# Tuning a minibinder against an acyl-CoA thioesterase

The target is an acyl-CoA thioesterase from Eubacteriales.

Target sequence: METINERDMAFSRIESSVRMQPVHGNPQGTVHGGELIKFMEDTAGIAAMKHAGGNVVAARVDELVFHKPINIGSIVTFIAQVAYAGSTSMQVILTVVVHDLNNFEKSETALTAFFTMVHLDNNGRPKKIPTLKFNTDIESELYALGEKKYNENKNKPNTY

Starting minibinder: SDDADAFLAAALRFRGARMILGVLLDLKMELAQASSSDDDDDDDDDREERKRAALRKLRRFVARNKGNKFFDLSLSEDDDGRVRLSLALR

Predicted structure:
């Protein structure tokens, strides 16, 4: 008996903003990569959990692109969107933006990545997820990106 | 319970891989800083050597982890010269 058969793309979208503190960084005043990845995975995980309705794990990170360093004291927003849903897995687009402290609406992209998140039952086996519903042109473009990445990963050999 | 243990085991496998990604991102930040300094008083040769050293560290780290049996790690460079990283659990 199924309780949820589909979910809107907008339902699982997550934004999380953090003011970067000295504890997050190195002596040169930039944020450690380990801290950034932790925030990114946590945000992607929450988006995926909302879509799936349960536990998820990260299986893959792709297209991790670093555009610019992030300074301590910056306000950083982590944006996660489930862009594609297969049978048990999701492609989550993760974007990290840094805000101008004097004009918060201005932001620059610092990092981007795709996370492959998998819904698991309590035995660690993949479990079916709702289908993904999208209604706007922007959401349709996100779906196309997610589907493309999903298909690329299925055909990609495990090589360097 | 046994069910909770299976979920925890899967999550712990990726947590270990995440540590590797963190180091890679720190190395990419080092490369980016060496590449983007406009007000550095160093000459161009010193700046270029720091960029090359940072890129060597990144490539060496990726190569050292290429044969890992728990995950696949890859590095590629796109047409714009940007370095892209991927990590997948086996």
């Amino acid at each position: 008996m199924e309780t949820i058969n589909e979910r809107d793309m907008a339902f699982s979208r997550i934004e999380s903003s953090v003011r970067m503190q000295p504890v997050h960084g190195n002596p040169q005043g930039t944020v450690h990569g380990g801290e950034l990845i932790k925030f990114m995975e946590d945000t992607a995980g929450i988006a995926a959990m909302k879509h799936a309705g349960g536990n998820v794990v990260a299986a893959r990170v792709d297209e991790l692109v670093f555009h610019k360093p992030i300074n301590i004291g910056s306000i950083v927003t982590f944006i996660a969107q489930v862009a594609y849903a297969g049978s048990t897995s999701m492609q989550v687009i993760l974007t990290v933006v840094v805000h101008d402290l004097n004009n918060f609406e201005k932001s620059e992209t610092a990092l981007t990545a795709f996370f492959t998140m998998v819904h698991l039952d309590n035995n660690g086996r993949p479990k079916k997820i709702p289908t993904l519903k999208f209604n706007t042109d922007i959401e349709s473009e996100l779906y196309a990106l997610g589907e493309k990445k999903y298909n690329e990963n299925k055909n990609k050999p495990n090589t360097y | 319970s046994d069910d909770a243990d299976a979920f925890l085991a899967a999550a712990l496998r990726f947590r270990g891989a995440r540590m590797i990604l963190g180091v890679l991102l720190d190395l990419k930040m080092e490369l980016a800083q060496a590449s983007s300094s406009d007000d550095d008083d160093d000459d161009d040769d010193d700046r270029e050597e720091r960029k090359r050293a940072a890129l060597r560290k990144l490539r060496r780290f990726v190569a050292r982890n290429k044969g890992n049996k728990f995950f696949d790690l890859s590095l590629s460079e796109d047409d714009d010269g940007r370095v892209r990283l991927s990590l997948a659990l086996r």

All structures and outcomes here are computational predictions, untested by experiment.

## The first helix and second strand

Problem: What does A10I/R18E/L75V do to the starting binder?

Solution: Predicted binding is about the same, so the start remains the baseline, the best design so far. Binder R18 forms a salt bridge with target E41 and lies against I37 and K38. E18 keeps the I37 contact but puts like charges together. Meanwhile, I10 settles against target V57, possibly compensating, and position 75 stays out of the interface.

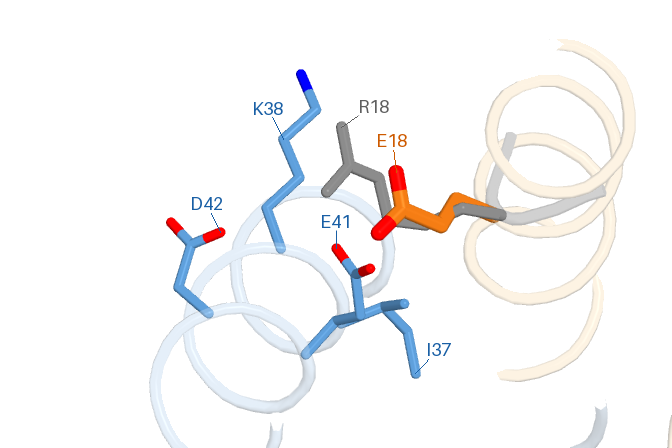
R18E near target I37, K38, E41 and D42, with the old side chain gray, the new one orange and target residues blue. Dashes in these pictures mark polar contacts in a single prediction; the discussion ignores those that don't recur across predictions.

Problem: How does the binder fare with D26N/L85F/L87M?

Solution: The modelled interface deteriorates, and the mutations are dropped. In the baseline, binder D26 hydrogen-bonds to the backbone of target G33, while L85 and L87 pair backbone to backbone with target L64 and V61. The mutant has no reliable docked structure, so the cause cannot be traced.

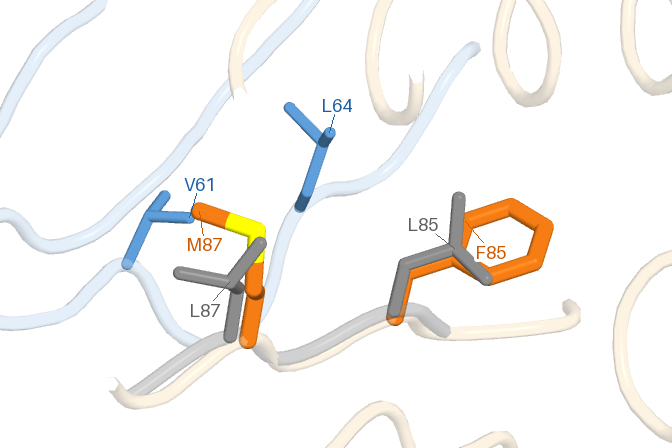
L85F and L87M beside target V61 and L64.

Problem: What happens with F7V alone?

Solution: The score hardly moves, and the baseline stands. The binder's phenylalanine rests on target N55 and V57, whereas the shorter valine finds no lasting partner. Binder D3 also leaves target N122. These contacts appear to contribute little.

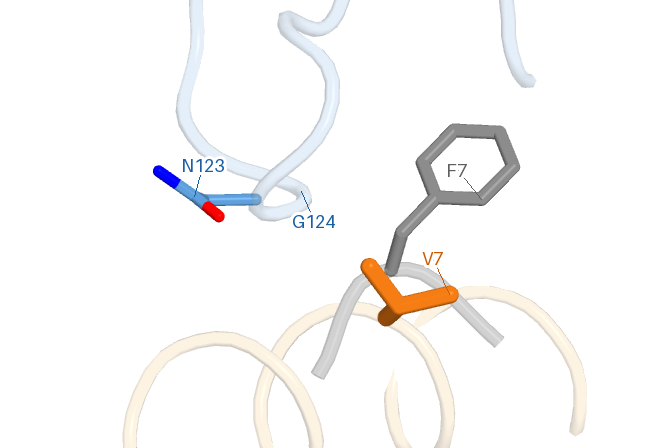
F7V near target N123 and G124, with the old binder overlaid on the new pose.

Problem: What is the effect of M29Q/L85I?

Solution: Predicted binding is stronger, and this design becomes the baseline. Binder M29 lies against target F66. Q29 keeps that contact, reaches T30 and P69, and hydrogen-bonds to the backbones of V31 and I70. An amide can both donate and accept hydrogen bonds, which plausibly suits these loops.

On the strand, binder I85 retains the contacts with target L64 and adds a backbone bond to E63. Isoleucine generally favors strands, so either mutation could be contributing. Binder A32 also gains target P69.

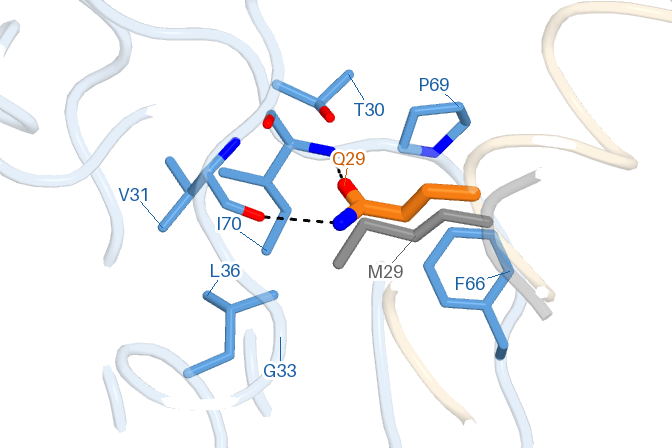
M29Q among target T30, V31, G33, L36, F66, P69 and I70.

## Charged side chains and their neighbors

Problem: How does R18L/R84T compare with the new baseline?

Solution: It is expected to reduce affinity sharply and is discarded. Binder L18 touches target I37 and E41 but cannot form arginine's salt bridge. T84 gives up the salt bridge to target E63 and only grazes that strand, while binder I85 stops nestling against target L64. Losing both charge pairs may be costly, although the earlier design with E18 managed without the first.

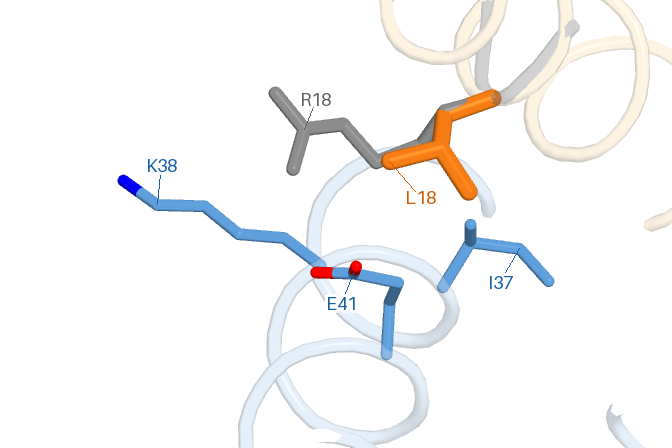
R18L beside target I37, K38 and E41.

Problem: What about A4L/R18N/L87A?

Solution: This design is far inferior by the score and is set aside. In the baseline, binder A4 only brushes target N122, R18 pairs with target E41, and L87 bonds to the backbone of target V61. Asparagine is too short and lacks the charge to mimic arginine, and alanine removes hydrophobic bulk. Without a trustworthy pose, however, no single mutation can be blamed.

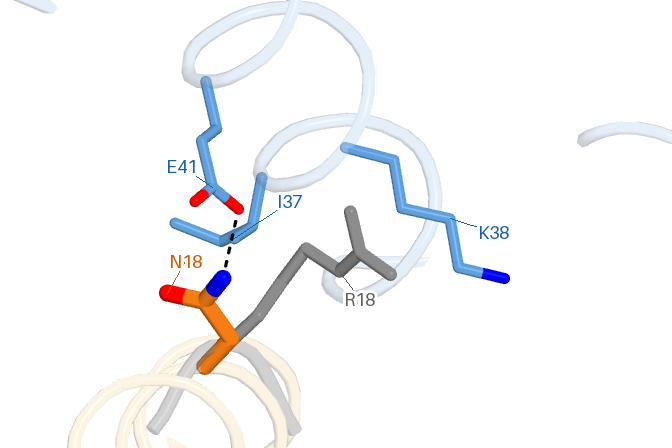
R18N near target I37, K38 and E41.

Problem: What does the charge reversal K28E do?

Solution: The modelled interface improves, and K28E joins the baseline. The binder's lysine simply leans on target F66. Glutamate does so too and adds a hydrogen bond to the F66 backbone. The likely explanation is that a carboxylate can accept a bond from a backbone NH, which lysine cannot. Nearby, binder L25 gains target F66, and binder A32 shifts from target P69 to K68.

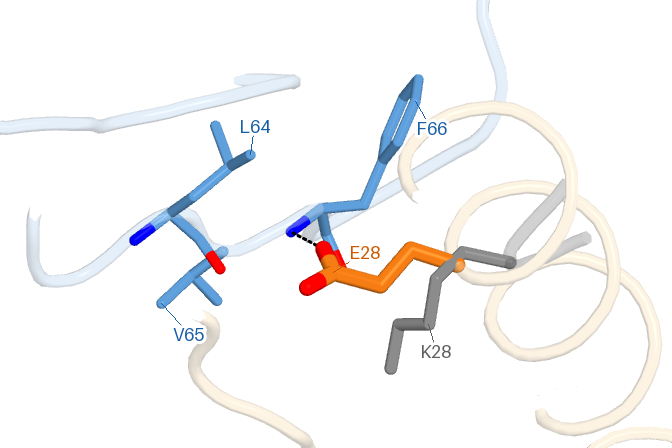
K28E alongside target L64, V65 and F66.

Problem: What does R84T do by itself?

Solution: Predicted binding is essentially unchanged, so R84 stays. Binder T84 loses the salt bridge but still sits against target E63 and V65. That charge pair seems dispensable here. This points toward R18L, or the combination, as the trouble in R18L/R84T, though the baseline has since changed.

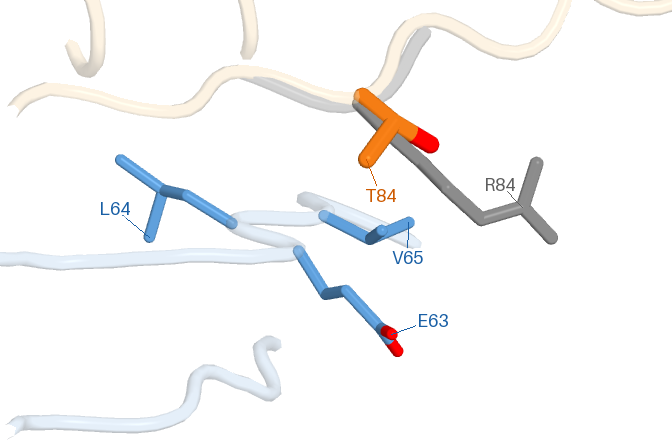
R84T next to target E63, L64 and V65.

## The helix face over I37 and V61

Problem: How does the helix respond to A11P/L21W?

Solution: Predicted binding is much weaker, and neither mutation is kept. Binder W21 touches the same target residues as leucine, I37 and V61, and P11 moves from brushing target V57 to resting on it. Elsewhere, binder F14 loses target V61 and binder I85 loses its packing with target L64. Tryptophan may crowd the interface, or proline may distort the helix.

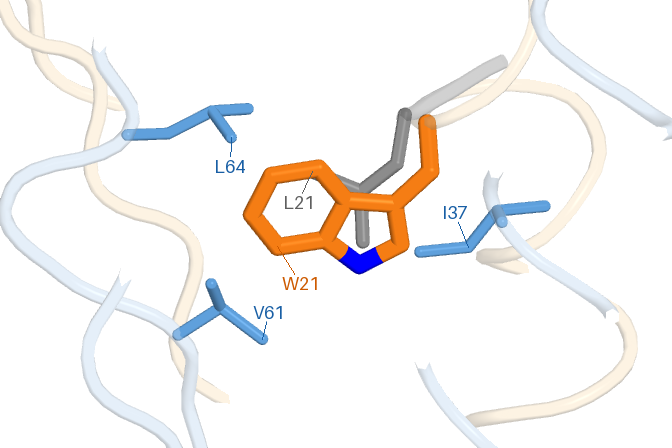
L21W by target I37, V61 and L64.

Problem: What follows from F14L/R82Q?

Solution: The design is about level by the score, leaving the baseline in place. Binder F14 spreads across target E41, A58, A59 and V61, and leucine holds none of them steadily. Binder R18 also loses target I37, and binder L25 loses target L111. Q82 touches target V65 as arginine does. The contacts do not explain why these losses cost so little.

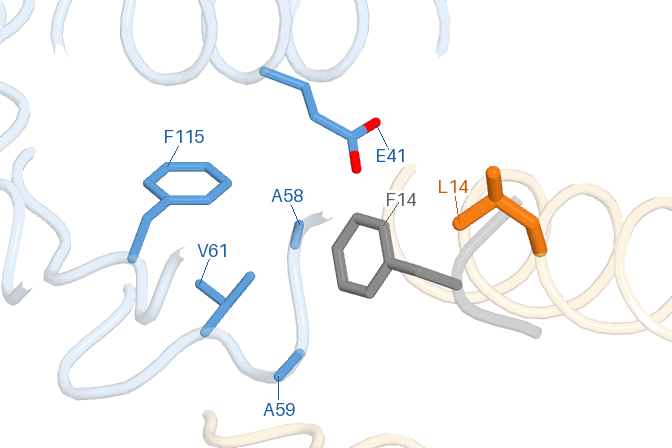
F14L near target E41, A58, A59, V61 and F115.

## The binder's strands

Problem: What comes of D72P/S86D?

Solution: The modelled interface deteriorates badly, so the pair is rejected. Binder S86 hydrogen-bonds to target D62. D86 bonds to the target's E63 backbone instead and brings a negative charge close to D62, a likely source of repulsion. P72 gains a contact with target Y160, but proline can disrupt a strand. On the binder helix, L25 loses target F66, E28 loses its bond to that residue's backbone, and A32 loses target K68.

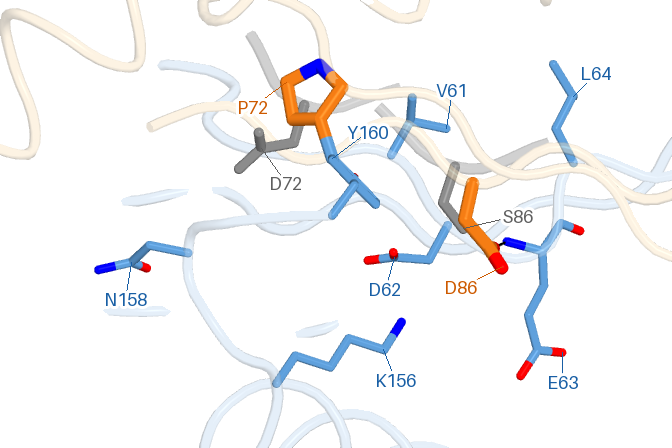
S86D and D72P with target V61, D62, E63, L64, K156, N158 and Y160.

Problem: Where does D2Y/L87Q leave the design?

Solution: It is expected to reduce affinity greatly, and the baseline is retained. Binder position 2 has no stable target contact either way. Q87 touches target V61 and forms hydrogen bonds with R60 and the V61 backbone, but leucine's backbone-to-backbone pairing with V61 is gone. Binder L25, E28 and A32 suffer the same losses as with D72P/S86D, though A32 regains target P69. A polar residue at 87 may unsettle the strand, with effects reaching the helix.

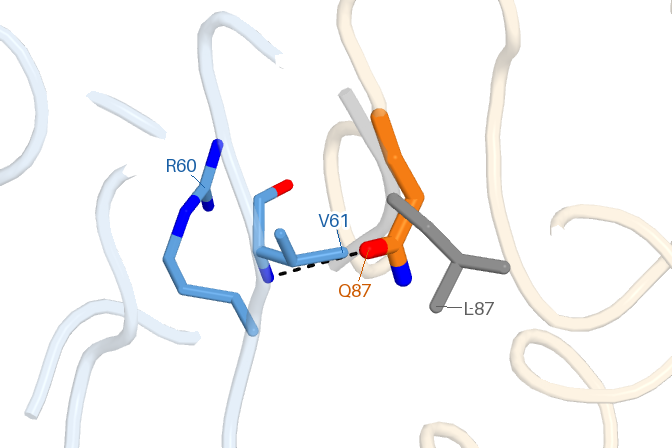
L87Q beside target R60 and V61.

## Along the length of the helix

Problem: What do the larger side chains of A4I/A10I/G22Y bring?

Solution: Predicted binding is weaker, and they are not adopted. Binder I4 skims target N122, and I10 newly meets target V57, L120 and G124. Y22 presses on target G34 and I37, which glycine only approaches. On the strand, binder R82 trades target V65 for a hydrogen bond to H67, and I85 loses its packing with target L64. Since A10I appeared in a neutral design, crowding by tyrosine is a reasonable but unproven suspect.

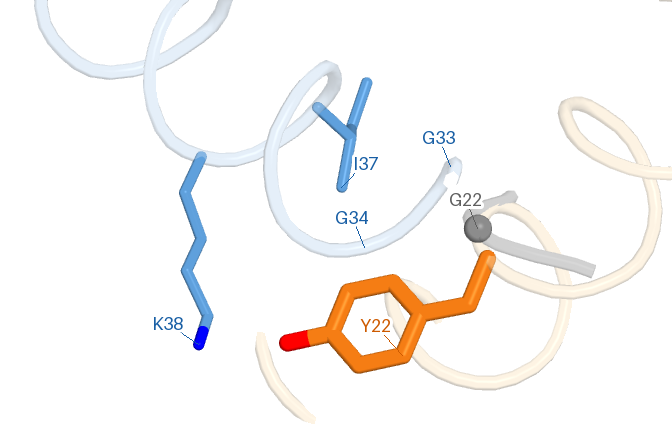
G22Y near target G33, G34, I37 and K38.

Problem: What does F7L/A11G change?

Solution: The modelled interface is neither better nor worse to any real degree, so the baseline continues. Binder F7 has no persistent contact in this baseline, while L7 reaches target L120. G11 gives up alanine's faint touch on target V57, and binder L25 loses target L111. As with F7V, this end of the helix seems tolerant.

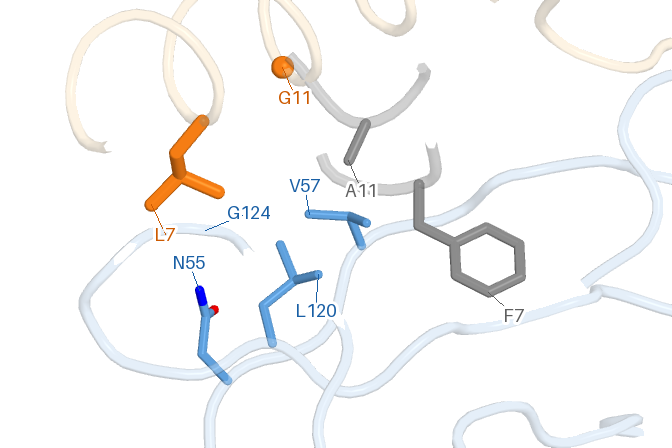
F7L and A11G near target N55, V57, L120 and G124, with the old binder superposed on the new pose.

Problem: How does L25M/D72A/L87M perform?

Solution: It is expected to enhance affinity and becomes the baseline. Binder M25 keeps leucine's contacts with target G33, I37, L64 and L111 but releases F66. M87 preserves the backbone pairing with target V61, and position 72 stays clear of the target.

Along the helix, binder F14, L21 and R18 gain target R60, L64 and K38 respectively, although the strand loses its packing on target V65 through R82 and on L64 through I85. Flexible methionines may let the helix seat better, but no mutation is isolated. L87M also appeared in a weaker design, so context seems to matter.

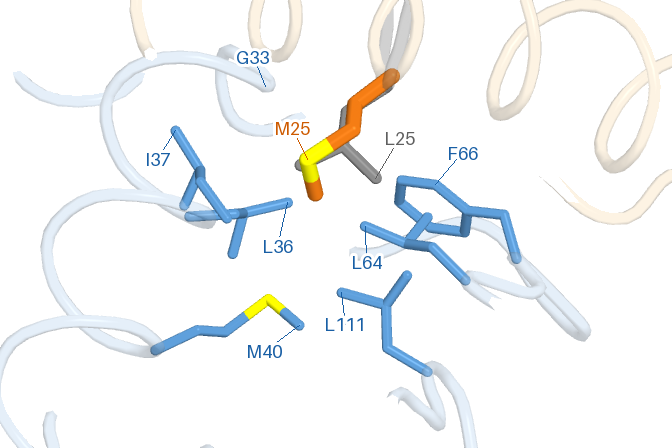
L25M among target G33, L36, I37, M40, L64, F66 and L111.

Problem: What is the result of F7Y/E28I?

Solution: The design is inferior by the score, and both mutations are dropped. Binder Y7 adds target V57 to the N55 and L120 contacts that F7 now makes. I28 still touches target F66 but loses V65 and cannot make glutamate's hydrogen bond. Binder M25 and R82 gain target F66 and V65, while binder L21 and R84 lose packing on target L64 and E63. Given the tolerance seen at position 7, the missing hydrogen bond is the likelier cause.

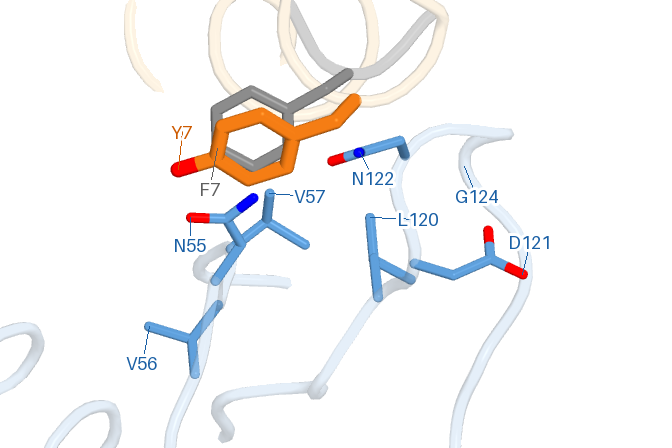
F7Y with target N55, V56, V57, L120, D121, N122 and G124.

## The whole interface

The best design carries L25M/K28E/M29Q/D72A/L85I/L87M. Its predicted binding is much stronger than the start's, and its interface is modelled with confidence.

Final minibinder: SDDADAFLAAALRFRGARMILGVLMDLEQELAQASSSDDDDDDDDDREERKRAALRKLRRFVARNKGNKFFALSLSEDDDGRVRISMALR

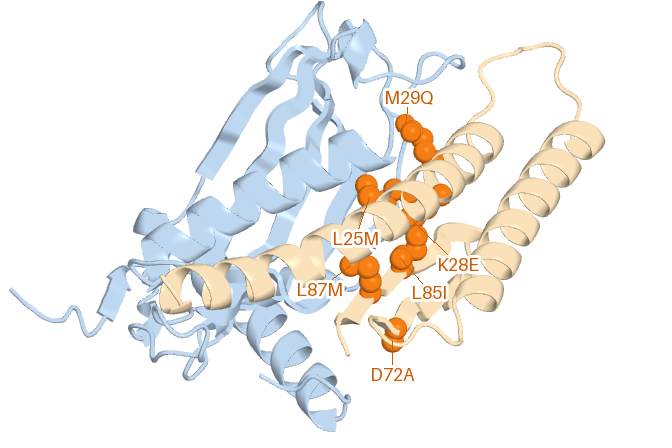
The final complex, with the target pale blue, the binder pale orange and side chains that differ from the start as orange spheres.

The predictions favor a helix with medium-sized hydrophobic residues, binder L21 and M25, covering target I37, V61, L64 and L111. Beside these, they favor polar side chains that reach the target's backbone: E28 to F66, the only gain isolated by a single mutation, and Q29 to V31 and I70. Binder D26 bonds to target G33 and R18 pairs with target E41, though neither is shown to be essential.

They also favor a strand paired with the target from A59 to L64, with hydrophobic residues at binder 85, 87 and 89 and a small, neutral hydrogen-bonding residue at 86. Binder positions 7, 14 and 84 tolerate the smaller side chains tried in neutral designs.

The features to avoid, all inferred from combined mutations, are proline in the helix or strands, large rings at binder 21 or 22, leucine or asparagine at 18, a purely hydrophobic residue at 28, an acid facing target D62, and alanine or glutamine at binder 87.